# A helical minibinder against an Ohr subfamily peroxiredoxin

The surface we are looking at lies on an Ohr subfamily peroxiredoxin, where two stretches of helix and their adjoining loops offer a mixture of aromatic, aliphatic and charged side chains. A 71-residue minibinder covers this patch. All the structures and binding outcomes here are computed predictions, not laboratory measurements.

Here is the target: MTVPLTRTLYRTTAHAAGGRTGSVRTDDGRLDVRLAPPRKKVPGTTNPEQLFAAGFAACFTSALAEVAAEFGADASAARVACEVQLGTTDTPAGYGLAVALTVSLPGWRAADLQPLLHRADAVCPYAQAVRGNVPLTLLAVDGPAADDHA

And here is the starting binder: DEGLSPGEREEKERERRERRRRGLKEYLPDSQPIFSALLARAKRNGDSEESFRKIRERKERIIKKILRELQ

Co-folded model of the target and the binder:
């Protein structure tokens, strides 16, 4: 089941071409990258899994900041790591992804941060896009002291 | 919008209310552990009574707003 948009807030288009050593570019040129298979380790290239992980981490960082602010907390210093695994599935020709988000926030214990992550998961567009299809784990870890220079 | 009959407009509005209601039913229980964490953290940090009061007041405002919308 899909959830339609009621109003478009932002629209962007990316174009890919060139096969094994191709490229991806957005219409406005803000993203302009070259692709290569990860095992070849070609300098200056990326791959679809890295692009997905980077987009997901950025999206989740924004969702967390918004949720925290709603509850009177400042999560602008949060550190979000998004791990993406590409692998096979239990289907004849299936491939799939798994995602793990690890988050810390200076001055916060993991146990206090975890409920904010749960709420951020509910509102993050990337998390919603993978809901029910891609394994997604959320792990808070203890943050460092909030102000080392005070 | 001009092409919708009164019955079609009413059904579309009902569908919007149902989607919003489902979202609020998830938000309300999700909010409780967040408020608990904020209070526990304030206690560990030795925060003032005003800090505790502000957290509790925000909790009351959010819960009241959600329950009103769920009616």
């Amino acid at each position: 089941m899909t959830v339609p948009l009621t109003r478009t807030l932002y629209r962007t288009t990316a174009h890919a071409a060139g096969g094994r050593t191709g490229s991806v570019r957005t219409d406005d040129g803000r993203l302009d990258v070259r692709l290569a298979p990860p095992r070849k380790k070609v300098p200056g290239t990326t791959n679809p899994e890295q692009l997905f992980a980077a987009g997901f981490a950025a999206c989740f960082t924004s969702a967390l900041a918004e949720v925290a602010a709603e509850f009177g907390a400042d999560a602008s210093a949060a550190r979000v790591a998004c791990e993406v695994q590409l692998g096979t599935t239990d289907t004849p020709a299936g491939y799939g992804l798994a995602v793990a988000l690890t988050v810390s926030l200076p001055g916060w214990r993991a146990a206090d941060l975890q409920p904010l992550l749960h709420r951020a998961d509910a509102v993050c567009p990337y998390a919603q896009a993978v809901r029910g299809n891609v394994p997604l784990t959320l792990l808070a870890v203890d943050g460092p002291a909030a102000d080392d220079h005070a | 919008d001009e092409g919708l009959s009164p019955g079609e407009r009413e059904e579309k509005e009902r569908e919007r209310r149902e989607r919003r209601r489902r979202g609020l039913k998830e938000y309300l229980p999700d909010s409780q552990p967040i408020f608990s964490a904020l209070l526990a953290r304030a206690k560990r940090n030795g925060d003032s009574e005003e800090s505790f009061r502000k957290i509790r007041e925000r909790k009351e405002r959010i819960i009241k707003k959600i329950l009103r919308e769920l009616q």

Every replacement is made in the binder, and each design is compared with its parent, the best design up to that point.

## S5→T, Q32→Y and K65→R

Relative to the starting binder, S5→T, Q32→Y and K65→R together are predicted to favor complex formation. These positions sit in an early loop, helix 1 and helix 2, respectively. None holds a steady target contact before or after, so the contacts don't explain the gain, and we can't credit any one replacement. This design becomes the parent.

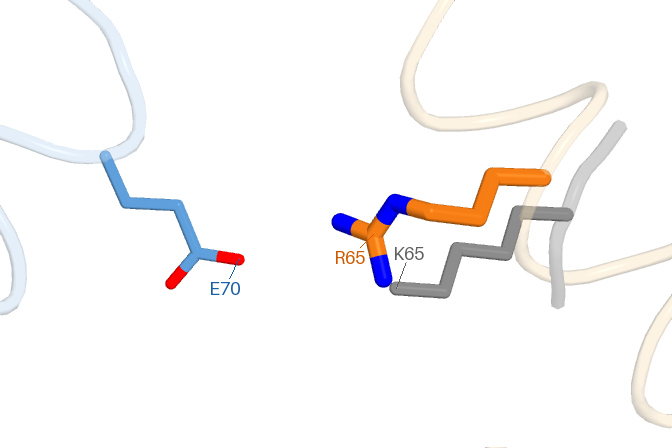
K65→R near the target's E70, with the old side chain gray, the new one orange and target residues blue. The close-ups each come from a single predicted structure, whose polar contacts are dashed; some don't hold up in repeat predictions, and the text doesn't count them.

## R41→H

The predicted effect of R41→H is a large drop in target engagement. In helix 1, arginine donates a hydrogen bond to the backbone of the target's G107 and lies against its W108. Histidine hydrogen-bonds to the target's W108 and touches D112, while the binder's A37 gains contact with the target's P115. But the backbone bond is gone, probably beyond the shorter side chain's reach. We keep arginine.

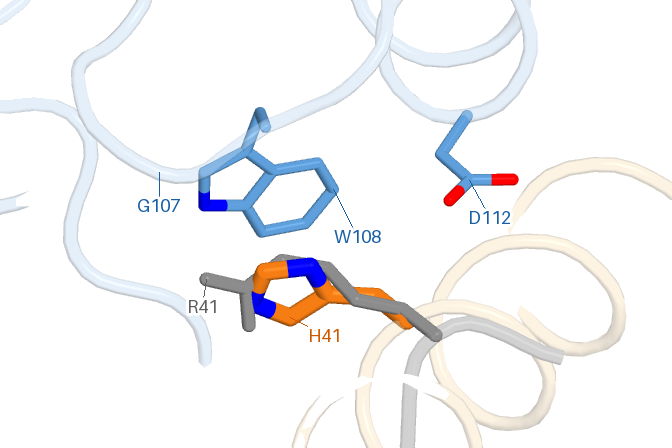
R41→H with the target's G107, W108 and D112.

## F35→V

Next comes the binder carrying F35→V, which falls far short of the parent in predicted binding. F35, in helix 1, rests against the target's F71. With valine, the binder can no longer be placed on the target with confidence. A small, branched side chain presumably can't replace that aromatic contact, so F35 stays.

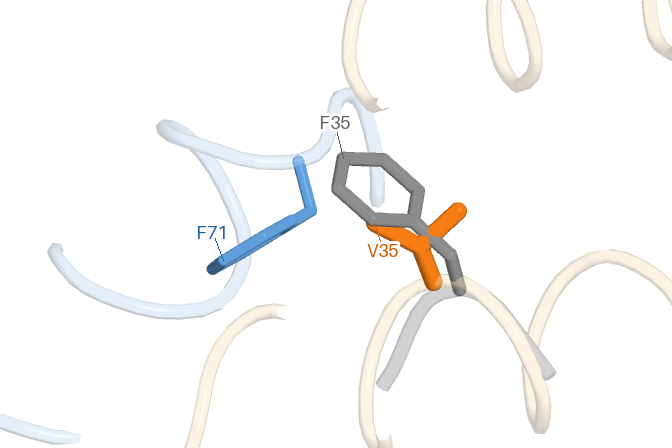
F35→V beside the target's F71.

## R41→F

The R41→F design is expected to bind much less avidly than the parent. Phenylalanine touches the target's G107 and W108, but its ring cannot donate a hydrogen bond. Both histidine and phenylalanine keep contact with the tryptophan and lose the backbone bond, which suggests that packing alone is not enough here. The parent stands.

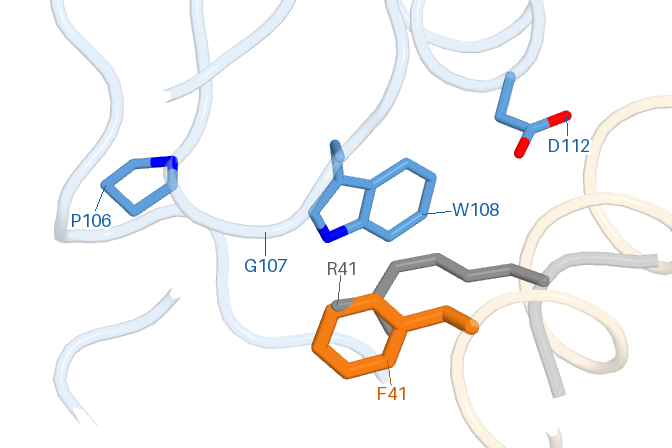
R41→F with the target's P106, G107, W108 and D112.

## D30→L

Relative to the parent, D30→L strongly disfavors the modelled complex. This helix 1 aspartate hydrogen-bonds to the target's H118 and forms a salt bridge with its R119. Leucine still leans on that arginine but can make neither polar interaction, the likely reason for the drop. The binder's Y27 also loses contact with the target's F71. We keep aspartate.

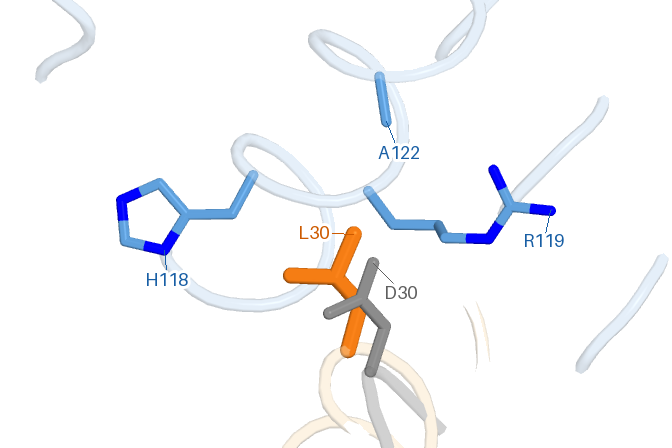
D30→L with the target's H118, R119 and A122.

## S31→G

With S31→G, predicted target engagement is sharply reduced. The helix 1 serine sits against the target's F71, and without it no reliable binding arrangement emerges. Glycine both removes the side chain and makes a helix more flexible, and either effect could be responsible. S31 stays.

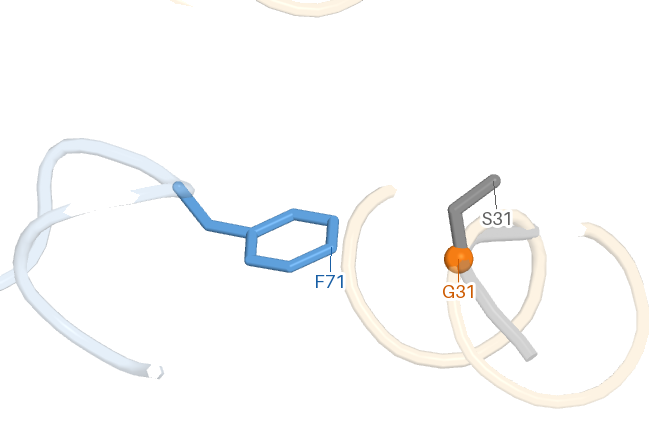
S31→G beside the target's F71.

## R19→K, E26→R and D30→A

Now take R19→K, E26→R and D30→A together, a design that underperforms the parent in predicted binding. In helix 1 of the parent, R19 touches the target's V3, E26 grazes its R119, and D30 engages its H118 and R119. None of the new residues holds a steady contact. Losing the aspartate fits what we saw with leucine, though we can't isolate its share. All three are dropped.

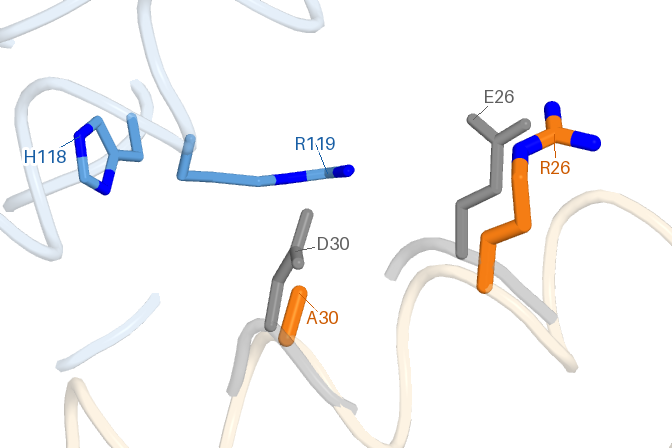
D30→A and E26→R with the target's H118 and R119.

## R44→N

The R44→N design should bind less avidly than the parent, according to the prediction. This helix 1 arginine forms a salt bridge with the target's D112, while lying against the like-charged R109. Asparagine removes that potential repulsion, but loses the bridge and only brushes the target's R109. The bridge and packing apparently outweigh the repulsion, and we keep R44.

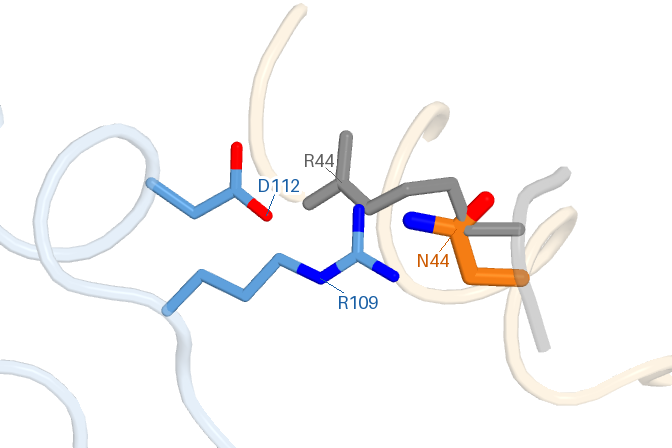
R44→N with the target's R109 and D112.

## Y27→H

Compared with the parent, Y27→H is predicted to strongly disfavor complex formation. The helix 1 tyrosine hydrogen-bonds to the target's E70 and lies against its F71 and R119. Histidine keeps only the arginine, now with a hydrogen bond, and the binder's I62 picks up contact with the target's E70. Tyrosine's longer reach to the glutamate seems to matter, so it stays.

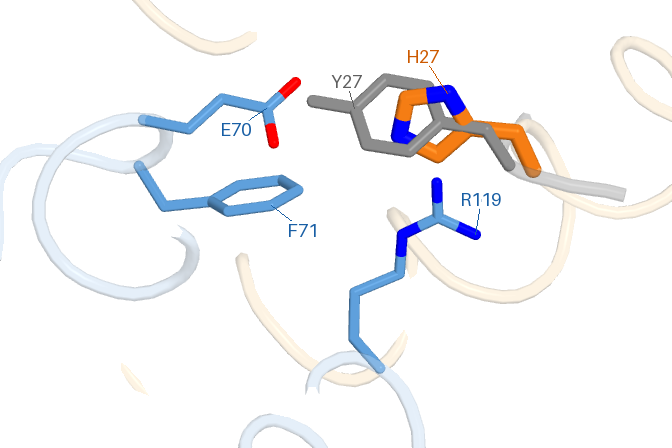
Y27→H with the target's E70, F71 and R119.

## P33→D

The computed effect of P33→D is improved target engagement. Both residues touch the target's P115, so the contacts don't explain the gain. One possibility is that helix 1 benefits from regaining the backbone amide hydrogen that proline lacks. We carry D33 forward in the new parent.

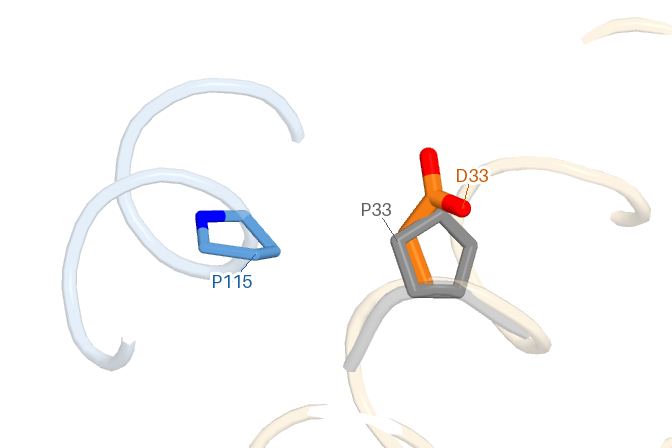
P33→D beside the target's P115.

## S36→D

Our next binder carries S36→D and roughly matches the parent in predicted binding. Neither residue at this helix 1 position makes steady contact with the target, so the added charge has no evident partner there. We stay with serine.

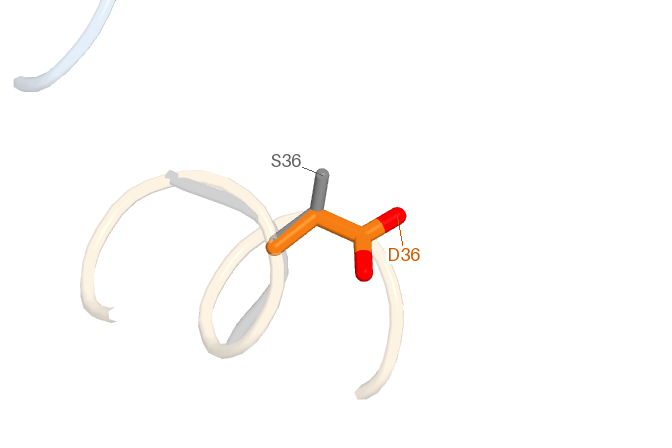
S36→D, with no target residue close enough to draw.

## I34→D, R41→L and R58→E

The design combining I34→D, R41→L and R58→E is expected to bind far less avidly than the parent. I34, in helix 1, nestles among the target's F71, P115, L116 and R119. R58, in helix 2, hydrogen-bonds to the backbone of the target's E70 and touches its F71 and G72.

The replacements put charge into a largely hydrophobic site and remove the arginine donors at both 41 and 58. No confident complex emerges. Any of these changes could contribute, and none is kept.

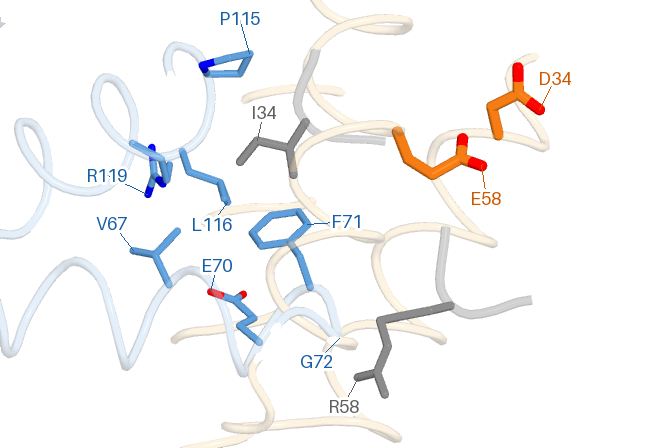
I34→D and R58→E, laid onto the parent's pose, with target residues including E70, F71, P115, L116 and R119.

## D47→A

Relative to the parent, D47→A seems to leave predicted complex formation essentially unaffected. This loop position has no steady target contact with either residue. The binder's Y27 loses some packing against the target's E70, at no apparent cost. The parent stands.

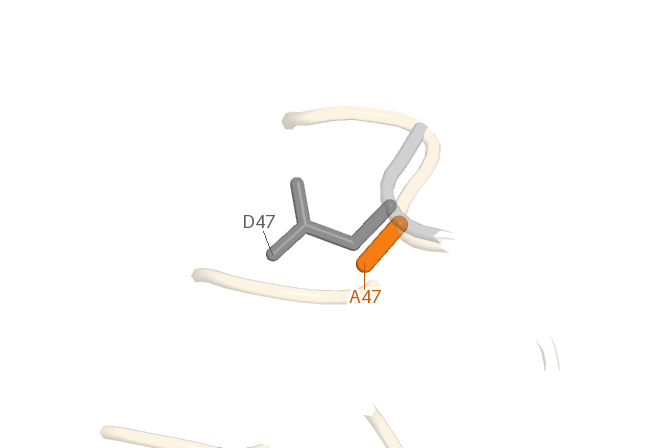
D47→A, with no target residue within drawing range.

## P29→A

With P29→A, modelled target engagement improves on the parent. Neither residue steadily touches the target, and the binder's Y27 actually loses contact with the target's F71, so the contacts offer no explanation. As at position 33, removing a proline may steady helix 1, especially since alanine suits helices well. This becomes the parent.

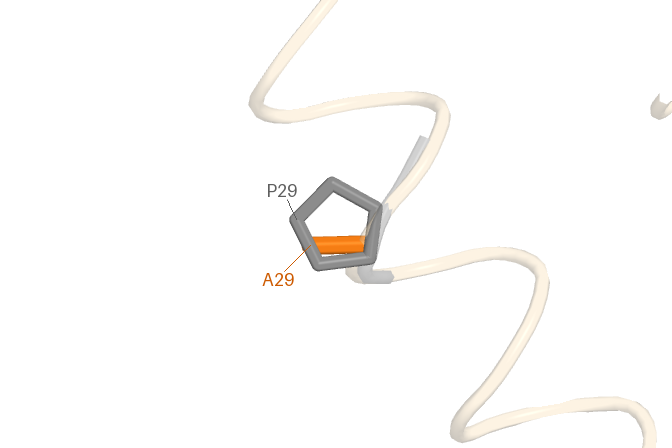
P29→A, with no target residue near enough to show.

## I34→V, A37→L and R41→H

Here the binder carries I34→V, A37→L and R41→H, and it trails the parent badly in predicted binding. At 34, valine keeps the target's F71, P115 and L116 but loses R119. At 37, leucine keeps alanine's contact with the target's D112 and adds P115. At 41, histidine again touches the target's W108 without bonding to G107. Since R41→H was costly alone, it may account for much of this, and we can't judge the other two separately. We keep none.

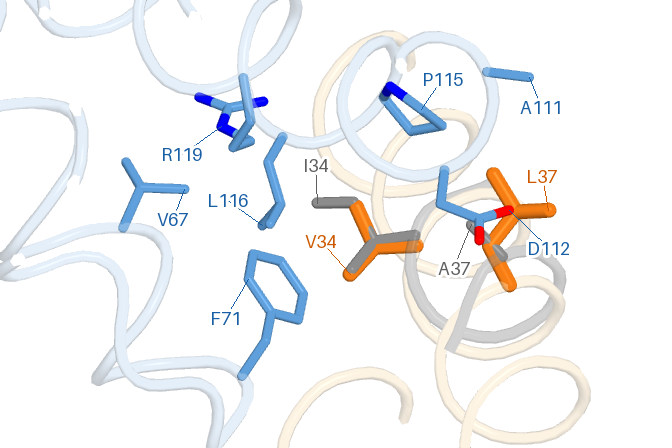
I34→V and A37→L with target residues including F71, D112, P115, L116 and R119.

## T5→S

The T5→S design is predicted to bind about as well as the parent. It restores the original loop residue, and neither side chain has a steady target contact. That suggests the gain in our first design owes more to Y32, R65 or both. T5 stays.

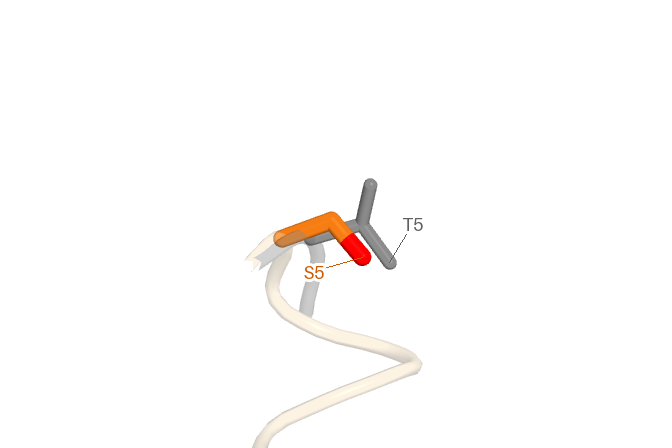
T5→S, with no target residue close enough to appear.

## What this target wants from a binder

The best design carries S5→T, P29→A, Q32→Y, P33→D and K65→R, and its sequence is: DEGLTPGEREEKERERRERRRRGLKEYLADSYDIFSALLARAKRNGDSEESFRKIRERKERIIKRILRELQ

Its predicted binding is far better than the starting binder's, with a confidently modelled interface. Here R65 forms a salt bridge with the target's E70, which was not a steady contact when it was introduced.

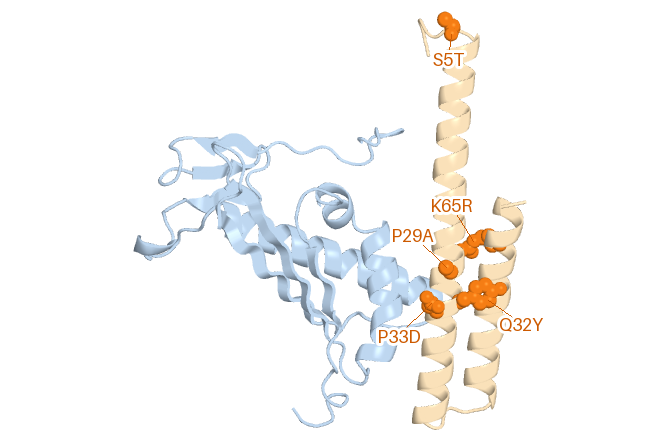
The whole final complex, with the target pale blue, the binder pale orange and side chains that differ from the start as orange spheres.

So what do the predictions favor? At the center, they favor close packing around the target's F71, with an aromatic F35 and a small S31. The binder's hydrophobic I34, L38 and I62 complete that cluster, though none is tested alone.

Around it, they favor polar side chains with the right reach and charge. The binder's Y27 bonds to the target's E70, D30 to H118 and R119, R41 to the G107 backbone, and R44 to D112. The binder's R58 adds a bond to the target's E70 backbone, though it too is never tested alone.

The predictions argue against trading these polar groups for shorter or nonpolar ones, shrinking the side chains that meet the target's F71, and leaving prolines at binder positions 29 and 33. Binder positions 5, 36 and 47 tolerate the replacements tried. The predicted gains come from keeping the main contacts intact and adjusting the helices that present them.